A nanobody against an archaeal glycine cleavage system H protein

The starting design is a 113-residue nanobody that sits against strands of an archaeal glycine cleavage system H protein, using all three CDR loops and part of its framework. All structures and binding effects here are computed, not measured.

Target: MVSIGDFTFPEDRSYSRDHIWVKVEEKDARTAVMGIDGMGYAIAGKISIIRVKKGGKPTAKGKTFGTMESGKGVVPLKSPLSGVITDVNPLMEEKKFDVMVNDPFEHWLVKIQYDDPSELDDLIKGAGEITKWAKIELAKMKK

Starting design: QVQLQESGGGLVQAGGSLRLSCAASGNTRRLLVMGWYRQAPGKEREFVAAILINGRAFYADSVKGRFTISRDNAKNTVYLQMNSLKPEDTAVYYCASGAFKYWGQGTQVTVSS

Computed backbone of the complex, before any changes:
Amino acid sequence: MVSIGDFTFPEDRSYSRDHIWVKVEEKDARTAVMGIDGMGYAIAGKISIIRVKKGGKPTAKGKTFGTMESGKGVVPLKSPLSGVITDVNPLMEEKKFDVMVNDPFEHWLVKIQYDDPSELDDLIKGAGEITKWAKIELAKMKK
Amino acid sequence: QVQLQESGGGLVQAGGSLRLSCAASGNTRRLLVMGWYRQAPGKEREFVAAILINGRAFYADSVKGRFTISRDNAKNTVYLQMNSLKPEDTAVYYCASGAFKYWGQGTQVTVSS
């Protein structure tokens, strides 16, 4: 568990620079679970709605798979992986966004069947790299 | 590199059925998701159905209960069984895979009233 300021980052998963965490579910089947880290939610502000692509829809690395809306505006959710969205967290249809924000690592947004395992190599993984990245991100928030 | 070839399109009366096929060739071991899109004249290409390598399938609301997607992994082929066809189903149907990196050339389906 990496702790930077008031934010924690579990080490059992990887992170995109856009604050999407990725936890590989089954490596051979190329399935992964994706969500927003706590710092990503804090940057966005008080969330009013989260929207994501439906199951069966494709996405690509660096492309938008959803949005977060808050009083500060609309934040695109950029996919760290290319593949097909297979599941959307039922909490989103139930509009329980506060539950998701309060436990960001317990409440995923989508599951994905990814095409290219090498895209995982570009993610931020391990205590050292997470710490380095998260310190930079925290400094940006304080400006 | 992957190539996709559709077949099975044609002209059919409303209420009829057609079965589309899409054969994949080339480096197909990495194609875990295959699917179908369609495009009617003057409209954007729209999702129809997708199937995972384990057989789990997804459908657009407009085709649920009428269309069935299936696959034969040994032949690297995906099928779309289209029943109870409507004039609104008239379109060019495209096979897609690889997070839609790979597309076929399309097959025309025309449903007459």

Numbering is sequential along each chain. In CDR1, Leu32 and Val33 meet target Arg30, Val84 and Gln113. In CDR2, Leu52, Arg56 and Phe58 gather around target Thr86. Framework Phe47 lies against target Gly56 and Lys57, while CDR3 reaches target Pro58, Ser82 and Asp115. Every mutation is in the binder, and each step is compared with the best design so far.

Would p.Phe58Asn, replacing a ring that rests on target Gly55, Gly56 and Thr86, likely compromise the binder's hold? Yes, severely, by prediction. No reliable pose emerges. Glycines leave the backbone exposed, and a flat ring probably covers it better than a small polar group.

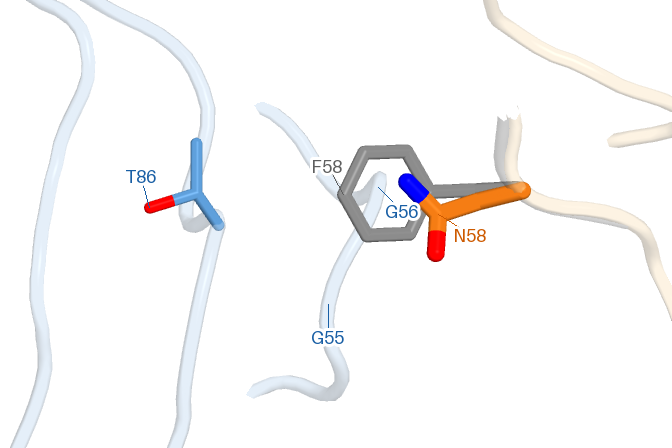
Here p.Phe58Asn is overlaid on the earlier pose, with the old side chain gray, the new one orange, and target Gly55, Gly56 and Thr86 blue. Here and below, any dashes link polar atoms that lie close in one sampled model; the text goes by what most predictions agree on, which may be fewer bonds.

Binder Leu32 touches target Arg30 and Gln113, while binder Arg56 hydrogen-bonds to the target's Thr86 backbone and forms a salt bridge with its Asp87. Is binding impaired by p.Leu32Ile/p.Arg56Tyr? Yes, predicted binding is greatly impaired, and the binder's placement becomes uncertain. Losing the salt bridge is a plausible cause, though either mutation could be responsible.

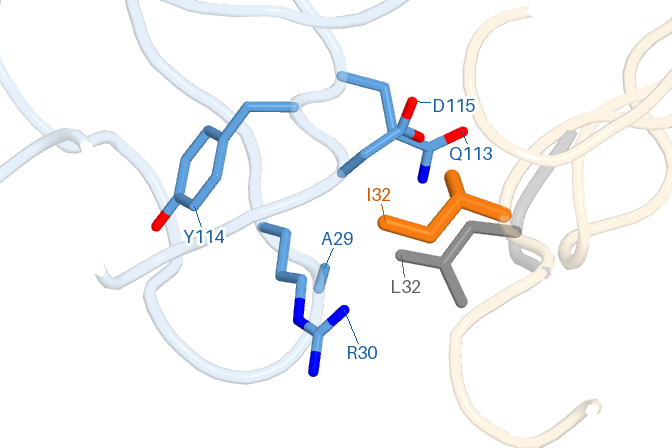
An overlay shows p.Leu32Ile near target Arg30, Gln113 and Asp115.

Binder Arg29 has no steady partner, and Val33 touches target Val84 and Gln113. Does p.Arg29Ser/p.Val33Ser sacrifice binding strength? No, predicted strength improves greatly, and both mutations are kept. Ser29 remains free, while Ser33 retains target Val84 and hydrogen-bonds to Gln113. Binder Leu32 trades its partners for target Asp115, binder Arg30 reaches target Pro117, and the Leu31 backbone bonds to target Arg30. CDR1 seems to settle better, but neither serine can take sole credit.

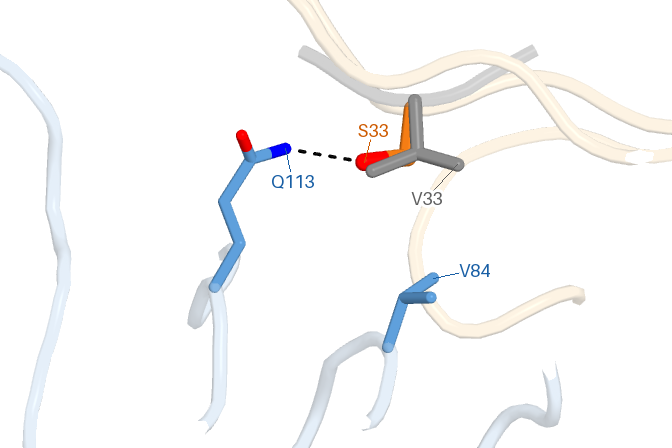
The mutation p.Val33Ser appears beside target Val84 and Gln113.

Binder Arg30 now touches target Pro117 and the like-charged target Arg30, and bonds to the target's Asp115 backbone. Binder Ala99 touches target Ser82, its backbone bonding to Asp115. Would p.Arg30Pro/p.Ala99Leu compromise the hold? Yes, the expected hold is far weaker, with no dependable pose. Proline may constrain CDR1, or leucine may crowd CDR3.

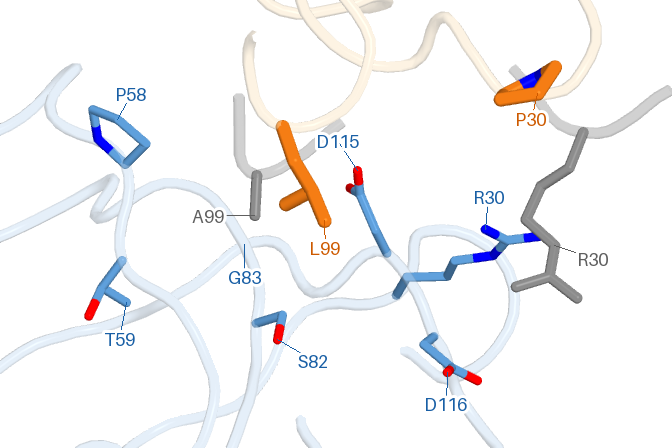
Target Arg30, Ser82 and Asp115 are drawn with p.Arg30Pro/p.Ala99Leu.

Is binding impaired by p.Ser33Lys, at the serine that touches target Val84 and bonds to Gln113? Yes, modelled binding is badly impaired. The binder finds no convincing placement, perhaps because lysine is too long for this spot.

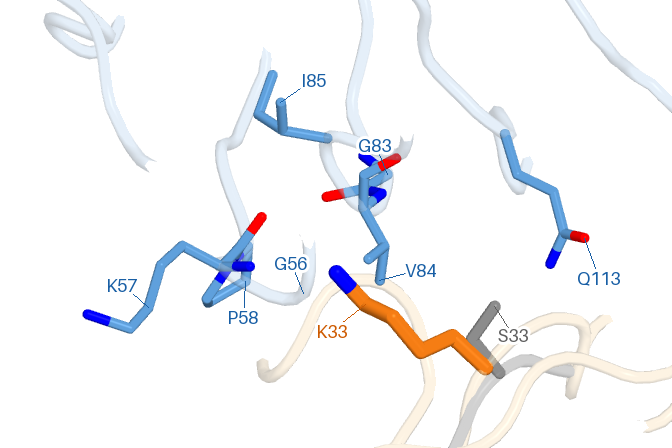
An overlay shows p.Ser33Lys near target Val84 and Gln113.

Does p.Arg30Leu/p.Phe58Lys sacrifice strength, given that the arginine meets target Arg30, Asp115 and Pro117, and the ring covers target Gly55, Gly56 and Thr86? Yes, much predicted strength is lost, and the pose is unresolved. Any relief of charge repulsion apparently fails to offset the contacts given up.

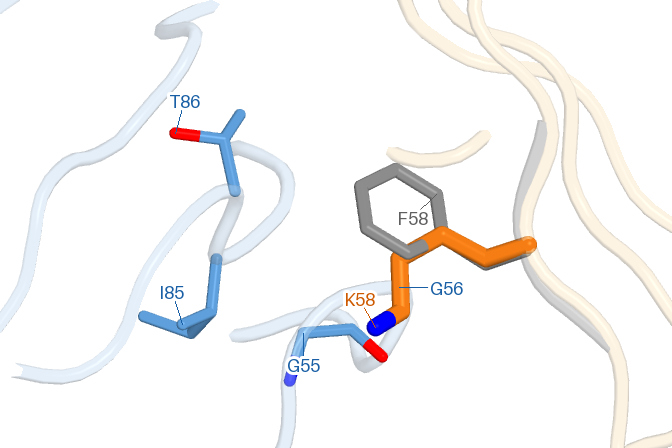
An overlay shows p.Phe58Lys near target Gly55, Gly56 and Thr86.

Binder Ile53 leans on target Gln113, and Phe100 on target Pro58. Would p.Ile53Arg/p.Phe100Tyr loosen the hold? Yes, the computed hold weakens. Arg53 only grazes target Asp28 and Ala29, while Tyr100 keeps Pro58. Binder Leu32 regains its original partners, but binder Arg30 and Leu31 lose contacts, so a disturbed CDR1 may contribute.

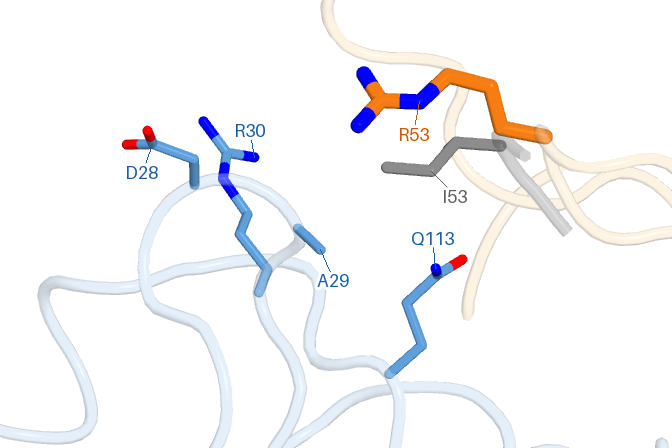
The mutation p.Ile53Arg appears with target Asp28, Ala29, Arg30 and Gln113.

Is binding impaired by p.Leu32Tyr, where leucine touches target Asp115? Not at all; predicted binding is enhanced, and the tyrosine is carried forward. It lies against target Ala29, Arg30 and Gln113 and hydrogen-bonds to the Asp28 backbone. The binder's Ser29 backbone takes over from Leu31 in bonding to target Arg30, while binder Arg30 loses some packing. A broad ring with a polar tip probably suits this edge of the site.

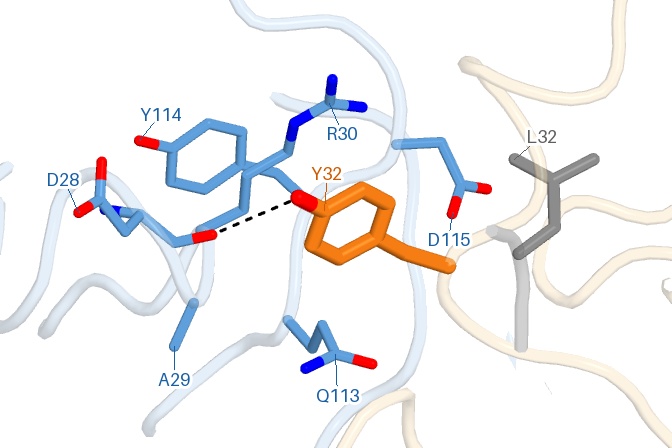
Target Asp28, Ala29, Arg30 and Gln113 are drawn with p.Leu32Tyr.

Binder Ile53 meets target Gln113 through packing and a backbone hydrogen bond, and Gly98 just brushes target Asp115. Does p.Ile53Asp/p.Gly98Asp sacrifice strength? Yes, modelled strength falls sharply. Asp53 forms a salt bridge with target Arg30 and bonds to Gln113, but Asp98 sits near the like-charged target Asp115, and Tyr32 loses target Asp28 and Ala29. Those costs may outweigh the new bridge.

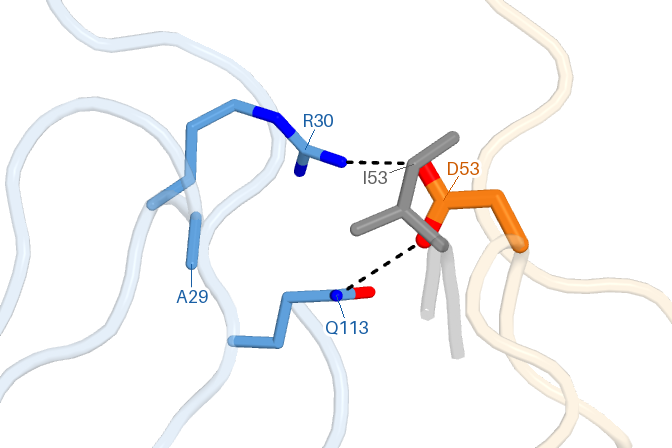
The mutation p.Ile53Asp appears beside target Ala29, Arg30 and Gln113.

Would p.Phe58Asp, at the ring over target Gly55, Gly56 and Thr86, compromise the hold? Yes, the predicted loss is large, leaving no trustworthy pose. Like asparagine, aspartate probably cannot replace the ring's broad nonpolar face.

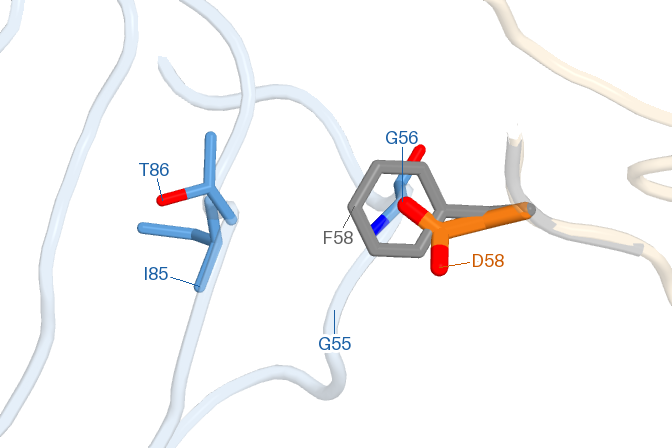
An overlay shows p.Phe58Asp near target Gly55, Gly56 and Thr86.

Binder Ser33 engages target Val84 and Gln113, and Ala99 rests on target Ser82. Is binding impaired by p.Ser33Gly/p.Ala99Met? Yes, computed binding suffers heavily, and no clear placement results. Glycine removes the serine's side-chain contacts and methionine may be too bulky, but this step cannot separate the two.

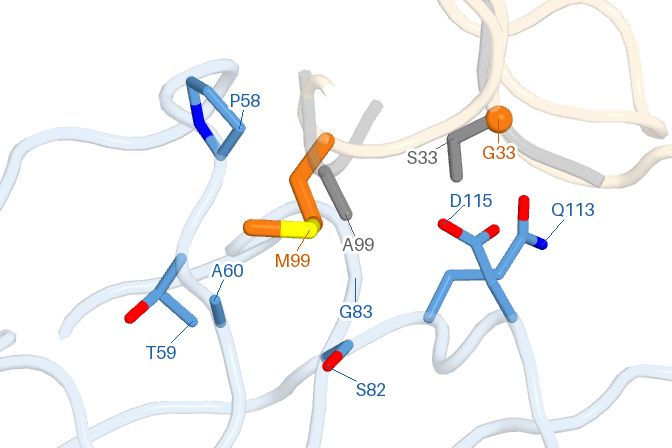
Target Ser82, Gly83, Gln113 and Asp115 are drawn with p.Ser33Gly/p.Ala99Met.

Does p.Gly98Lys, at the glycine that skims target Asp115, sacrifice strength? Yes, predicted strength drops steeply. Lys98 touches Asp115, but binder Ser29 and Ser33 lose their hydrogen bonds, and binder Arg30 loses a salt bridge to target Asp116. Designs with either charge here fare poorly, suggesting that glycine's size or flexibility matters.

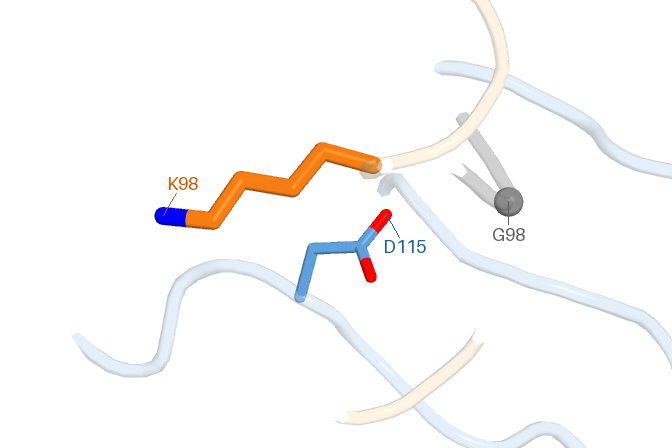
An overlay shows p.Gly98Lys beside target Asp115.

Would p.Ser33Asp/p.Phe58Tyr compromise the hold, changing the serine at target Val84 and Gln113 and the ring at target Gly55, Gly56 and Thr86? Yes, the modelled hold is much poorer, without a credible pose. Burying a charge beside Val84 may be costly, or the added hydroxyl may not fit.

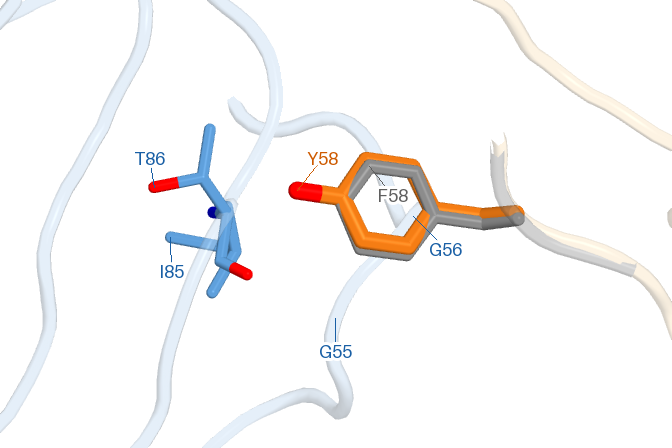
An overlay shows p.Phe58Tyr near target Gly55, Gly56 and Thr86.

Binder Leu31 has no lasting target contact, and Phe100 rests on target Pro58. Is binding impaired by p.Leu31Ile/p.Phe100Thr? No, predicted binding is enhanced, and this becomes the best design so far. Ile31 also lacks a steady partner, Thr100 keeps Pro58, and Ser33 loses its bond to target Gln113. These contacts do not explain the gain.

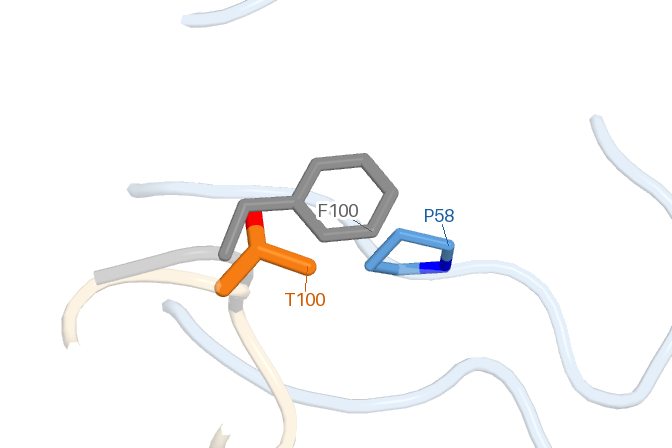
The mutation p.Phe100Thr appears beside target Pro58.

Binder Ser33 now touches only target Val84. Does p.Ser33Val sacrifice strength? Yes, computed strength is far lower. Valine still meets Val84, but binder Ala50 loses target Gly56, Leu52 loses target Val84, and Ser29 loses its bond to target Arg30. Since the Gln113 bond is already absent, serine's advantage probably lies in letting its neighbours sit close.

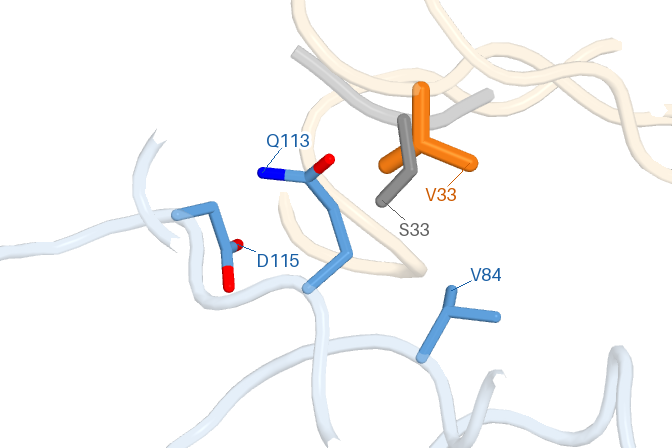
Target Val84, Gln113 and Asp115 are drawn with p.Ser33Val.

The best design overall carries p.Arg29Ser/p.Leu31Ile/p.Leu32Tyr/p.Val33Ser/p.Phe100Thr. It has a confidently modelled interface and is predicted to bind far better than the start.

Final design: QVQLQESGGGLVQAGGSLRLSCAASGNTSRIYSMGWYRQAPGKEREFVAAILINGRAFYADSVKGRFTISRDNAKNTVYLQMNSLKPEDTAVYYCASGATKYWGQGTQVTVSS

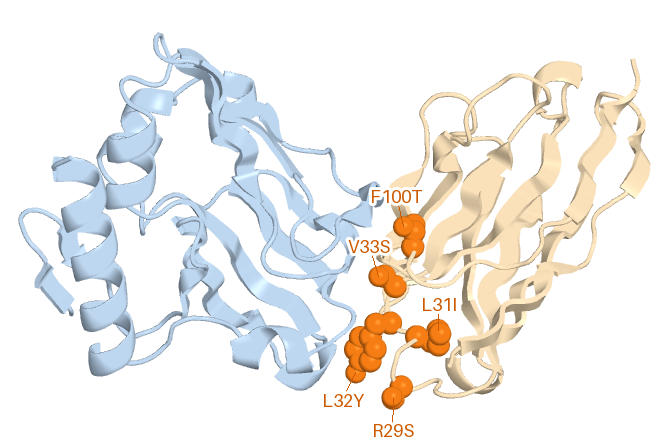
The whole final complex shows the target in pale blue, the binder in pale orange, and side chains that differ from the start as orange spheres.

What, then, does this target want from a binder? The predictions favor phenylalanine at binder position 58 over target Gly55, Gly56 and Thr86, tyrosine at 32 reaching the target's Asp28 backbone, and a small serine at 33 beside target Val84. Single mutations support each of these, as well as glycine at 98.

With less certainty, because the evidence comes from paired mutations, they favor binder Arg56 opposite target Asp87, Ile53 against target Gln113, and a compact Ala99 near target Ser82. Threonine at 100 is enough to meet target Pro58. The predictions argue against small polar replacements at 58, branched or charged side chains at 33, and adding a charge merely because the target offers an opposite one nearby.